A methionine at the end of a helix marks this site on an amidophosphoribosyltransferase-like protein from Paucilactobacillus, with a lysine beside it and loops and strands nearby. All structures and binding effects here are computed, not measured.

The target sequence is: MPPLIICYECRESFDKINGQVCSGCGRIFNKLSLCDDCIRWQNKFGYILHNQALFEYDSTMKEFMKQYKFNGDYQLRSVFKTEMKLAIKMINFDLVVPIPITPSTGNQRGFNQVEGIIEDCEYTQLLRTIETDKTEPQSHKTRQERLELQQPFELLDAMKETVFEKTVLLVDDVYTTGTTLYHAANLLKTCGTKKISSLTLAR

The starting minibinder, 82 residues long, is: QVPVRVLEPSEWSPMENEADQQEVLDFFRRELRRLGLDDEFTIEASRVEVDGERLRAYAVNGEVFNALVAVNIILNAIEANQ

Structure prediction before any mutation:
């Protein structure tokens, strides 16, 4: 058995969310309700993505994420695997779908940080990141074309039937604004997915 | 401003009473009893409605939380007593 990656007292410095939260994004909130940011998402897209999070994205979690995903410390993937596995078991879904990294990040880091923290779970690689050639001047594009280029994800054509009428749990490492998860959810909605929710390690 | 509503059991559909939520309850109740915490913590199945969508929830000591937060509360109690 490998040794503990971090000490018990270091592990206890992470703030597990254990009080009332926003029912949209999962941030700490003083009542079981929706925060203003989630009301703004509802107004923008006509629905609310229900995200649950395990930990606050505080300075301790930010330092962990810096070591794990930006410094590429692959051993840190195991620190929260048990918590992620339990959380996934508590949520009703047909498919677990991690948010992908770009091909360039994969070449530099060598792993997907989201897949690392759920590696003991059954998941499906359905999404890939669109890498756009930035040599074309945006002045040649209409406002509508620029808005369409904001979608960072695509599904493989073979996977469209896989998500049809399914319940999908999107998984990411951190919920900050929600933009990444809403882009993925919007894509899945165009493919006829029945229900979409999300889980993040931190919010 | 708050579109979140706790559903009464009479409002639950038959499909919302899935056996897997009962398995979670049975596991945590057994662990709480094993640790002598069953007089300090109770956990019950619940449901909430958010913007017309029904979500699993749990009541811990009578207060309703989303599913994951409720699990965190019970796990913290278990970890503190091992």
């Amino acid at each position: 058995m490998p040794p503990l990656i971090i000490c018990y007292e270091c592990r206890e410095s992470f703030d597990k969310i254990n009080g009332q939260v926003c029912s949209g994004c999962g941030r700490i909130f003083n009542k079981l309700s929706l925060c203003d940011d989630c009301i703004r998402w509802q107004n923008k897209f006509g629905y609310i993505l229900h995200n649950q999070a395990l930990f606050e994205y505080d300075s301790t979690m930010k330092e962990f994420m810096k070591q794990y995903k930006f410094n590429g410390d692959y051993q840190l993937r195991s620190v929260f695997k048990t918590e992620m596995k339990l959380a996934i078991k508590m949520i009703n879904f047909d498919l677990v779908v991690p948010i992908p990294i770009t091909p360039s990040t994969g070449n530099q880091r060598g792993f997907n940080q989201v897949e690392g923290i759920i590696e003991d779970c059954e998941y499906t690689q359905l999404l890939r990141t669109i890498e756009t050639d930035k040599t074309e001047p945006q002045s040649h594009k209409t406002r509508q074309e620029r808005l369409e280029l904001q979608q960072p994800f695509e599904l493989l054509d073979a996977m469209k039937e896989t998500v049809f009428e399914k319940t999908v749990l999107l998984v990411d490492d951190v919920y900050t604004t929600g933009t990444t998860l809403y882009h993925a959810a919007n894509l899945l909605k165009t493919c006829g997915t029945k229900k979409i929710s999300s889980l993040t390690l931190a919010r | 401003q708050v579109p979140v509503r706790v559903l009464e059991p009479s409002e639950w559909s038959p499909m919302e009473n899935e056996a897997d939520q009962q398995e979670v309850l049975d596991f945590f109740r057994r662990e709480l009893r094993r640790l002598g915490l069953d007089d300090e913590f109770t956990i019950e199945a619940s449901r909430v409605e958010v913007d017309g969508e029904r979500l699993r929830a749990y009541a811990v000591n009578g207060e309703v939380f989303n599913a994951l937060v409720a699990v965190n509360i019970i796990l913290n109690a278990i970890e503190a007593n091992q």

Each candidate edits the reference, the best binder so far. We begin with E16S, in a loop where the glutamate has no steady partner on the target. The predicted effect is strongly favorable. The serine makes a backbone hydrogen bond to target N92 and also bonds to D94, while binder M15 and N17 gain contacts nearby. Probably a small, neutral side chain can approach the target's aspartate where glutamate is repelled. This becomes the reference.

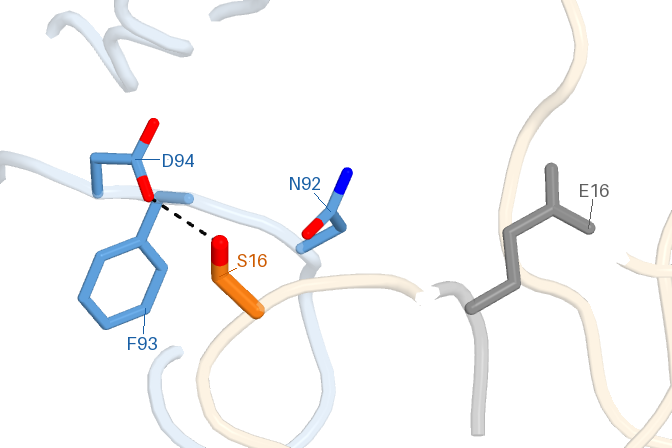
E16S with the old binder overlaid on the new pose, the old side chain gray, the new one orange, and target N92, F93 and D94 blue. Only one of the repeated predictions is pictured each time, with dashes for its possible hydrogen bonds; only those that persist from model to model count as bonds in the text.

N76S shortens a helix 2 residue that hydrogen-bonds to target K16. Next to the reference, it is predicted to bind about equally well. Serine keeps the bond, which may be why little changes.

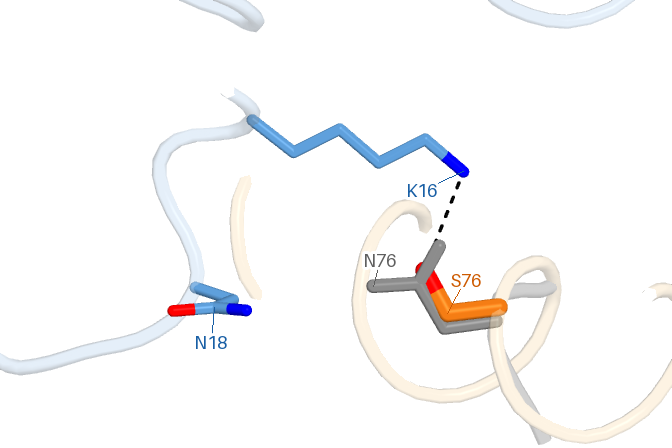
N76S beside target K16 and N18.

F27I, D51I and L68H come together. In helix 1, F27 grazes target L86; loop residue D51 bonds to target Q42; and L68, in helix 2, nestles against target L54, A87, I91 and L199. Should these be adopted, the target is expected to be held far more weakly. No reliable pose emerges. Polar histidine in a greasy pocket is a plausible cause, though the edits cannot be separated.

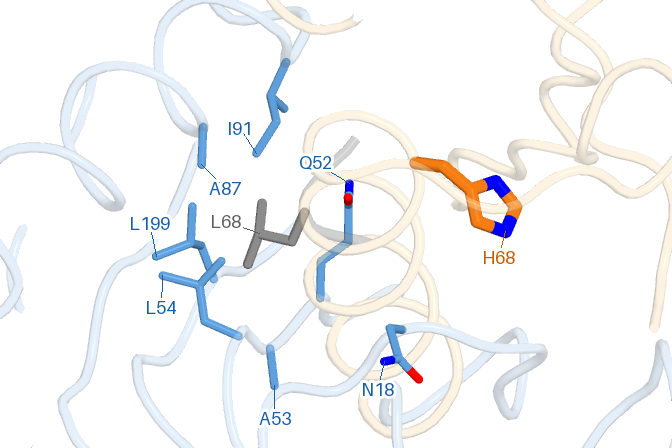
L68H overlaid on the reference pose, among target Q52, L54, A87, I91 and L199.

E23K reverses a helix 1 charge that pairs with target K89. The prediction is strongly unfavorable. The lysine finds no steady partner, and binder M15 and S16 lose contacts with target N92. Replacing a salt bridge with like charges probably unsettles this whole edge.

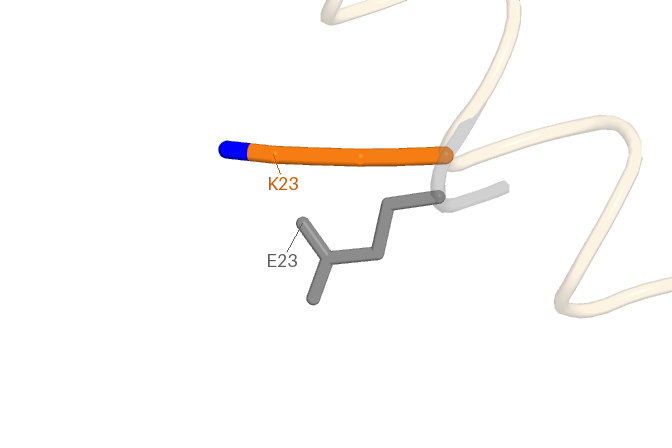
E23K with the old binder overlaid on the new pose, and no target residue near enough to draw.

F65Y adds a hydroxyl to a strand 3 ring lying on target G19 and Q20. Modelled binding is about level with the reference. Tyrosine still covers G19, so either ring seems to serve.

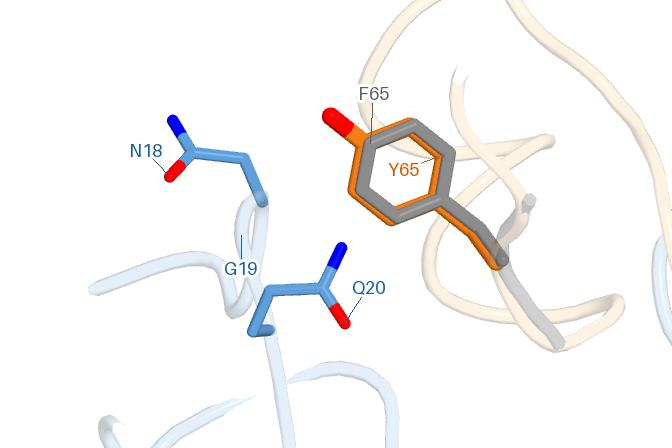
F65Y beside target N18, G19 and Q20.

A67F enlarges a helix 2 alanine that touches target M90 and makes a backbone hydrogen bond to Q52. With it, the predicted hold is far weaker. The ring meets target Q52, M90 and I91, but binder M15 and S16 lose contacts with target N92. The extra bulk likely shifts the binder on the site.

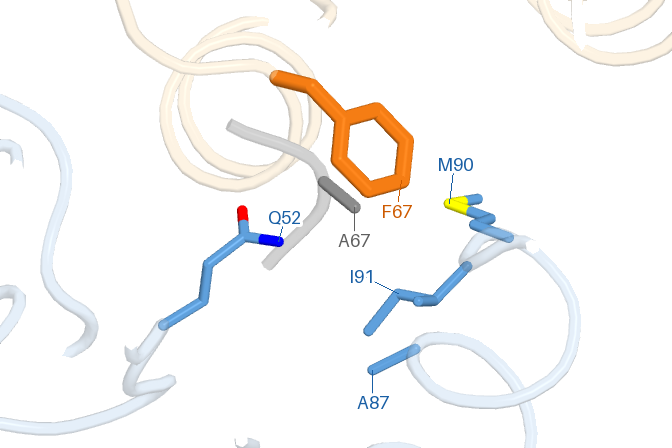
A67F among target Q52, A87, M90 and I91.

D51G, R56G and F65N alter the aspartate bonded to target Q42, a strand 2 arginine bonded to the backbone of target I91, and the ring on target G19. The computed effect is unfavorable. None of the replacements keeps a steady contact, and the glycines may also loosen the fold, but each edit's share is unknown.

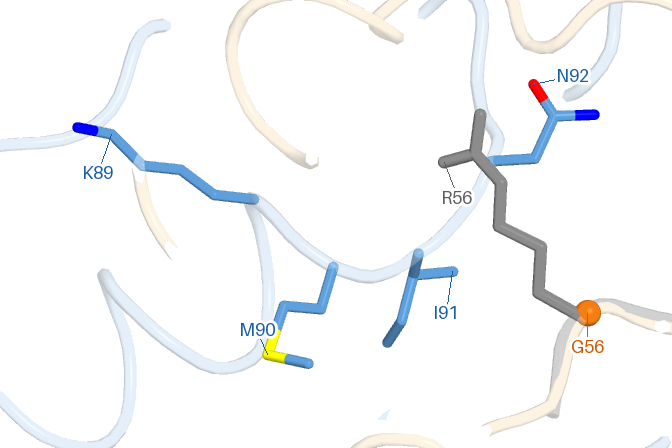
R56G beside target K89, M90, I91 and N92.

Next come N17Q, D20A and Y58M. The loop asparagine bonds to the backbone of target I91, the helix 1 aspartate rests on target K89, and the strand 2 tyrosine bonds to the backbone of target M90. This candidate is predicted to bind far worse than the reference. It cannot be placed with confidence, so I can only suspect that those bonds need side chains of a particular reach and polarity.

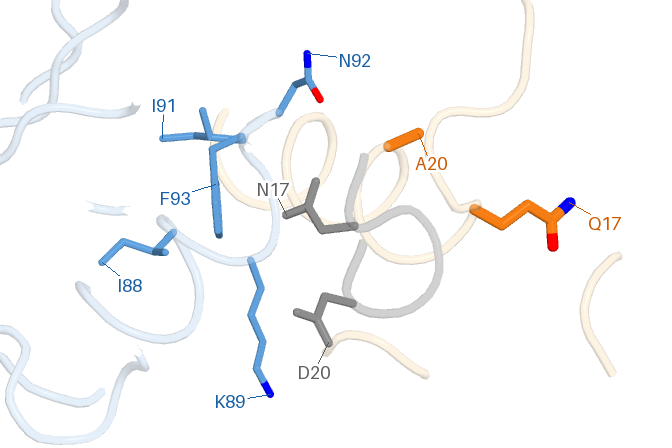
N17Q and D20A overlaid on the reference pose, near target K89, I91 and F93.

D20S, L25K and F28L change helix 1 residues lying against target K89, M90 and L86, respectively. If they are adopted, we expect a much weaker grip. The serine only brushes K89, the other two lose steady contact, and binder E23 loses its salt bridge. Together they appear to loosen the packing of helix against helix.

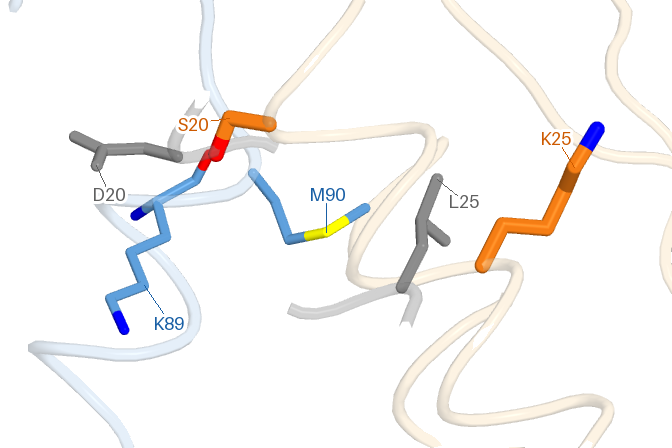
D20S and L25K near target K89 and M90.

L68A, I73Q and N76T all lie in helix 2, where the leucine fills the pocket by target L54, the isoleucine touches target N18, and the asparagine bonds to target K16. The predicted effect is favorable. Alanine reaches less of the pocket but keeps the backbone bond to target Q52, glutamine adds a bond to the backbone of N18, and threonine retains K16. The new bond or an easier fit could explain the gain, though no edit is isolated. All three join E16S in the reference.

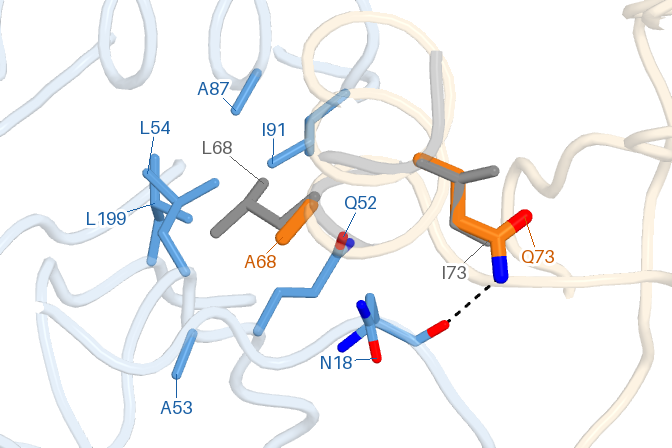
L68A and I73Q with target N18, Q52, A53 and L54.

E53V, N66R and L75Y replace a strand 2 glutamate on target H50 and K195, a loop asparagine on target Q52, and a helix 2 leucine on target L86. Against the new reference, predicted binding is about the same. Those contacts persist, arginine bonds to the backbone of target S23, and tyrosine reaches target T82 and E83. Losses elsewhere may offset these additions.

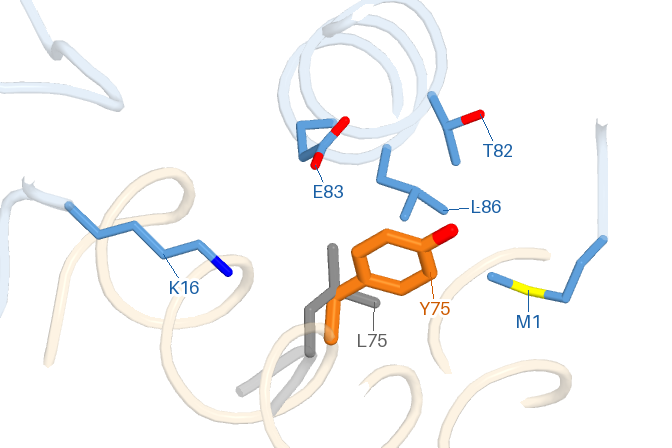
L75Y beside target T82, E83 and L86.

F27V and E63D alter residues that only skim target L86 and Q20, while V69P changes a helix 2 valine against target I17, N18 and G19. Should they be adopted, the modelled hold stays about as tight. Both marginal contacts go, and proline sits on target I17, N18 and V21. It is probably tolerated because it falls near the start of the helix.

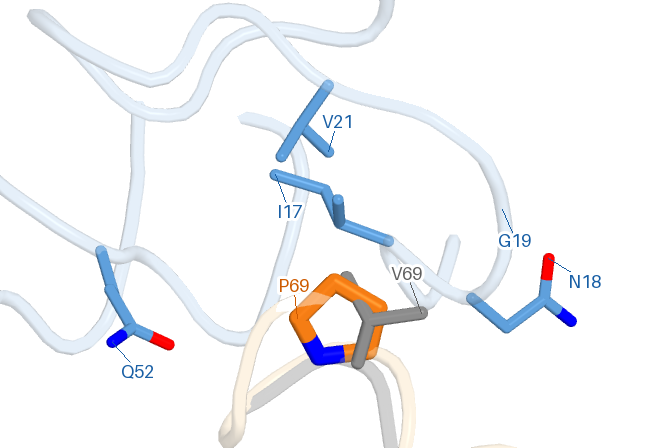
V69P against target I17, N18, G19 and V21.

E79F removes a helix 2 glutamate that pairs with target K16 but lies near the acidic E12 and E83. Essentially no effect is predicted. The ring settles on target M1; losing attraction and repulsion together may be an even trade.

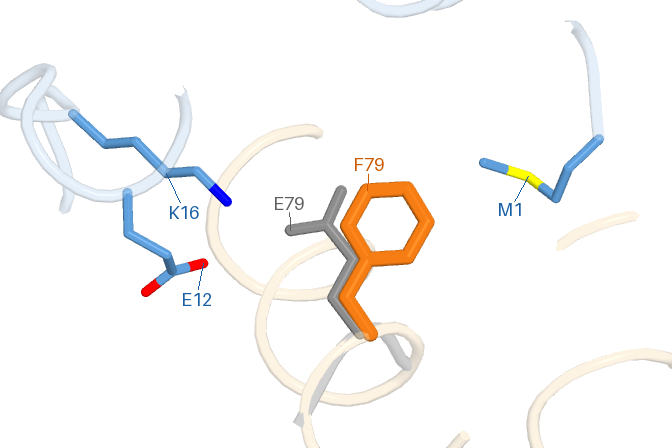
E79F near target M1, E12 and K16.

L55S, T76Y and E79L change a strand 2 leucine on target H50 and two partners of target K16. The candidate is computed to bind about as well as the reference. Serine leaves H50, tyrosine bonds to target R11 and E83, and the new leucine meets target M1 and Y8. The gains and losses may cancel.

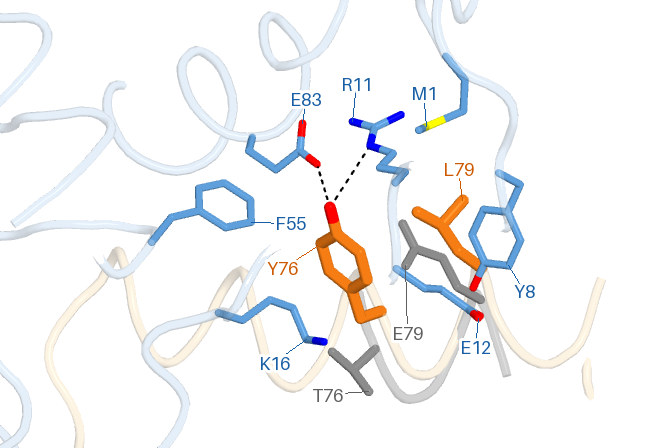
T76Y and E79L among target M1, Y8, R11, K16 and E83.

S16M, L75S and T76A replace the serine bonded to target N92 and D94, the leucine on target L86, and the threonine bonded to target K16. With these, the target is expected to be held far more weakly. Methionine makes no steady contact, and the smaller residues merely graze the target. The loss at binder position 16 echoes the original glutamate, though the trimmed helix may contribute too.

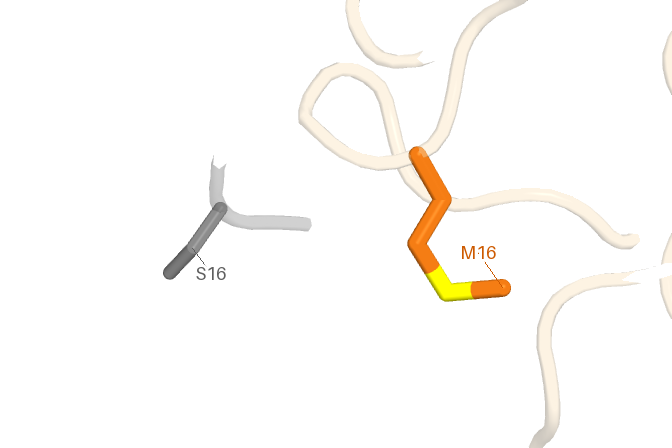
S16M with the old binder overlaid on the new pose, and no target residue within drawing range.

V4E puts a charge on a loop residue touching target L32. The prediction is roughly neutral. Glutamate gives up the contact, which suggests it is worth little.

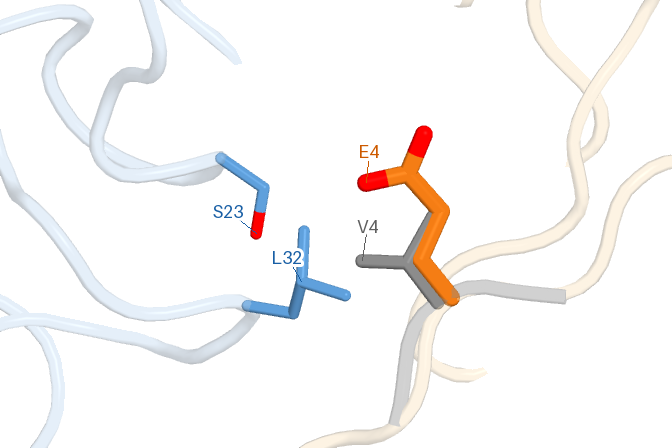
V4E near target S23 and L32.

N72S shortens a helix 2 asparagine that lies on target K16 and bonds to the backbones of I17 and L54. Predicted binding roughly matches the reference. Serine keeps K16 and L54 but drops I17, and binder T76 loses its hydrogen bond. New contacts with target Q20 may compensate.

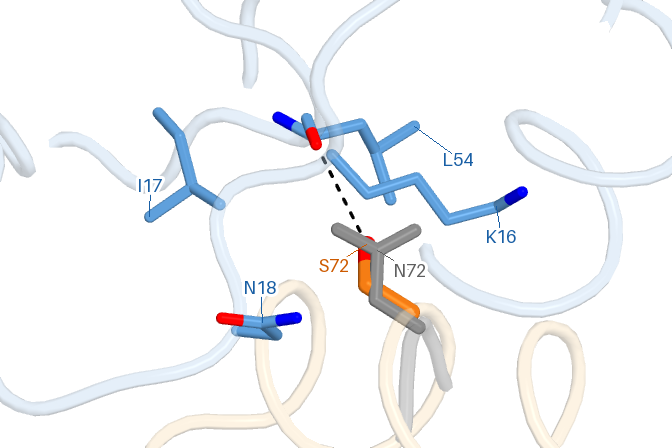
N72S among target K16, I17, N18 and L54.

M15D and N66E change loop residues on target N92 and Q52, and Q73I reverts the glutamine bonded to target N18. If all are adopted, the predicted grip is about as tight. Aspartate stays on N92, glutamate bonds to target S23, and isoleucine touches N18 without the backbone bond. That bond therefore seems dispensable, at least in this company.

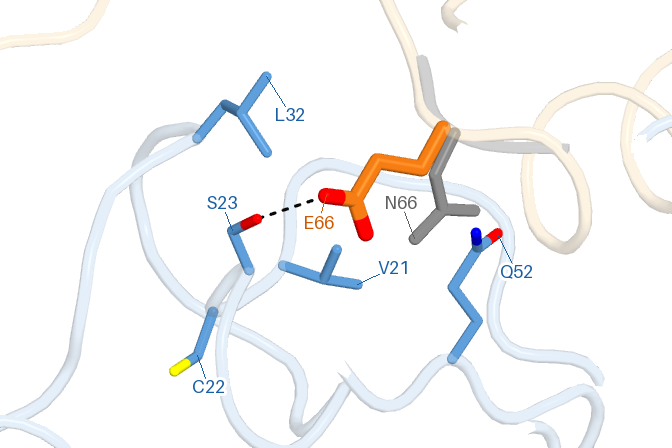
N66E beside target S23, L32 and Q52.

The best design carries E16S, L68A, I73Q and N76T, and is predicted to bind far better than the start, with a confidently modelled interface: QVPVRVLEPSEWSPMSNEADQQEVLDFFRRELRRLGLDDEFTIEASRVEVDGERLRAYAVNGEVFNAAVAVNQILTAIEANQ

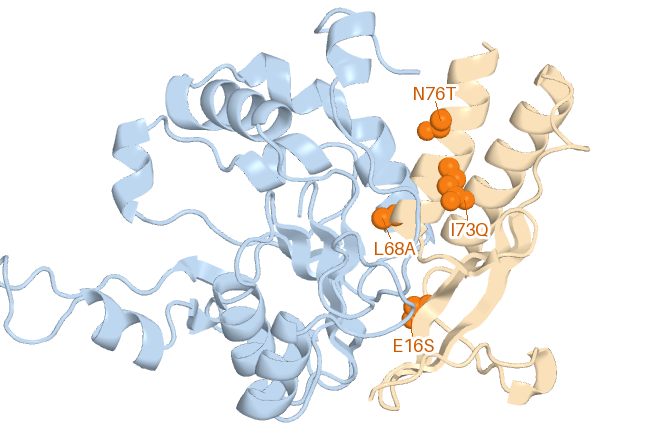
The final complex, with the target pale blue, the binder pale orange, and side chains that differ from the start as orange spheres.

The predictions favor a binder that fits closely along the target from K89 to D94. The clearest evidence, from single edits, calls for a small polar residue at binder position 16 facing target N92 and D94, an acid at position 23 for target K89, and a small side chain at position 67 beside target M90. Grouped edits suggest, less firmly, keeping binder L25 and F28 hydrophobic, preserving the bonds from binder N17, R56 and Y58 to the target backbone, and combining alanine at binder position 68 with polar residues at 73 and 76.

Binder positions 4, 66, 69 and 79 tolerate the changes tried, and extra contacts around 75 to 79 bring no predicted net gain. What to avoid in the binder is a long side chain at 16, a positive charge at 23, bulk at 67, and stripping several established contacts at once.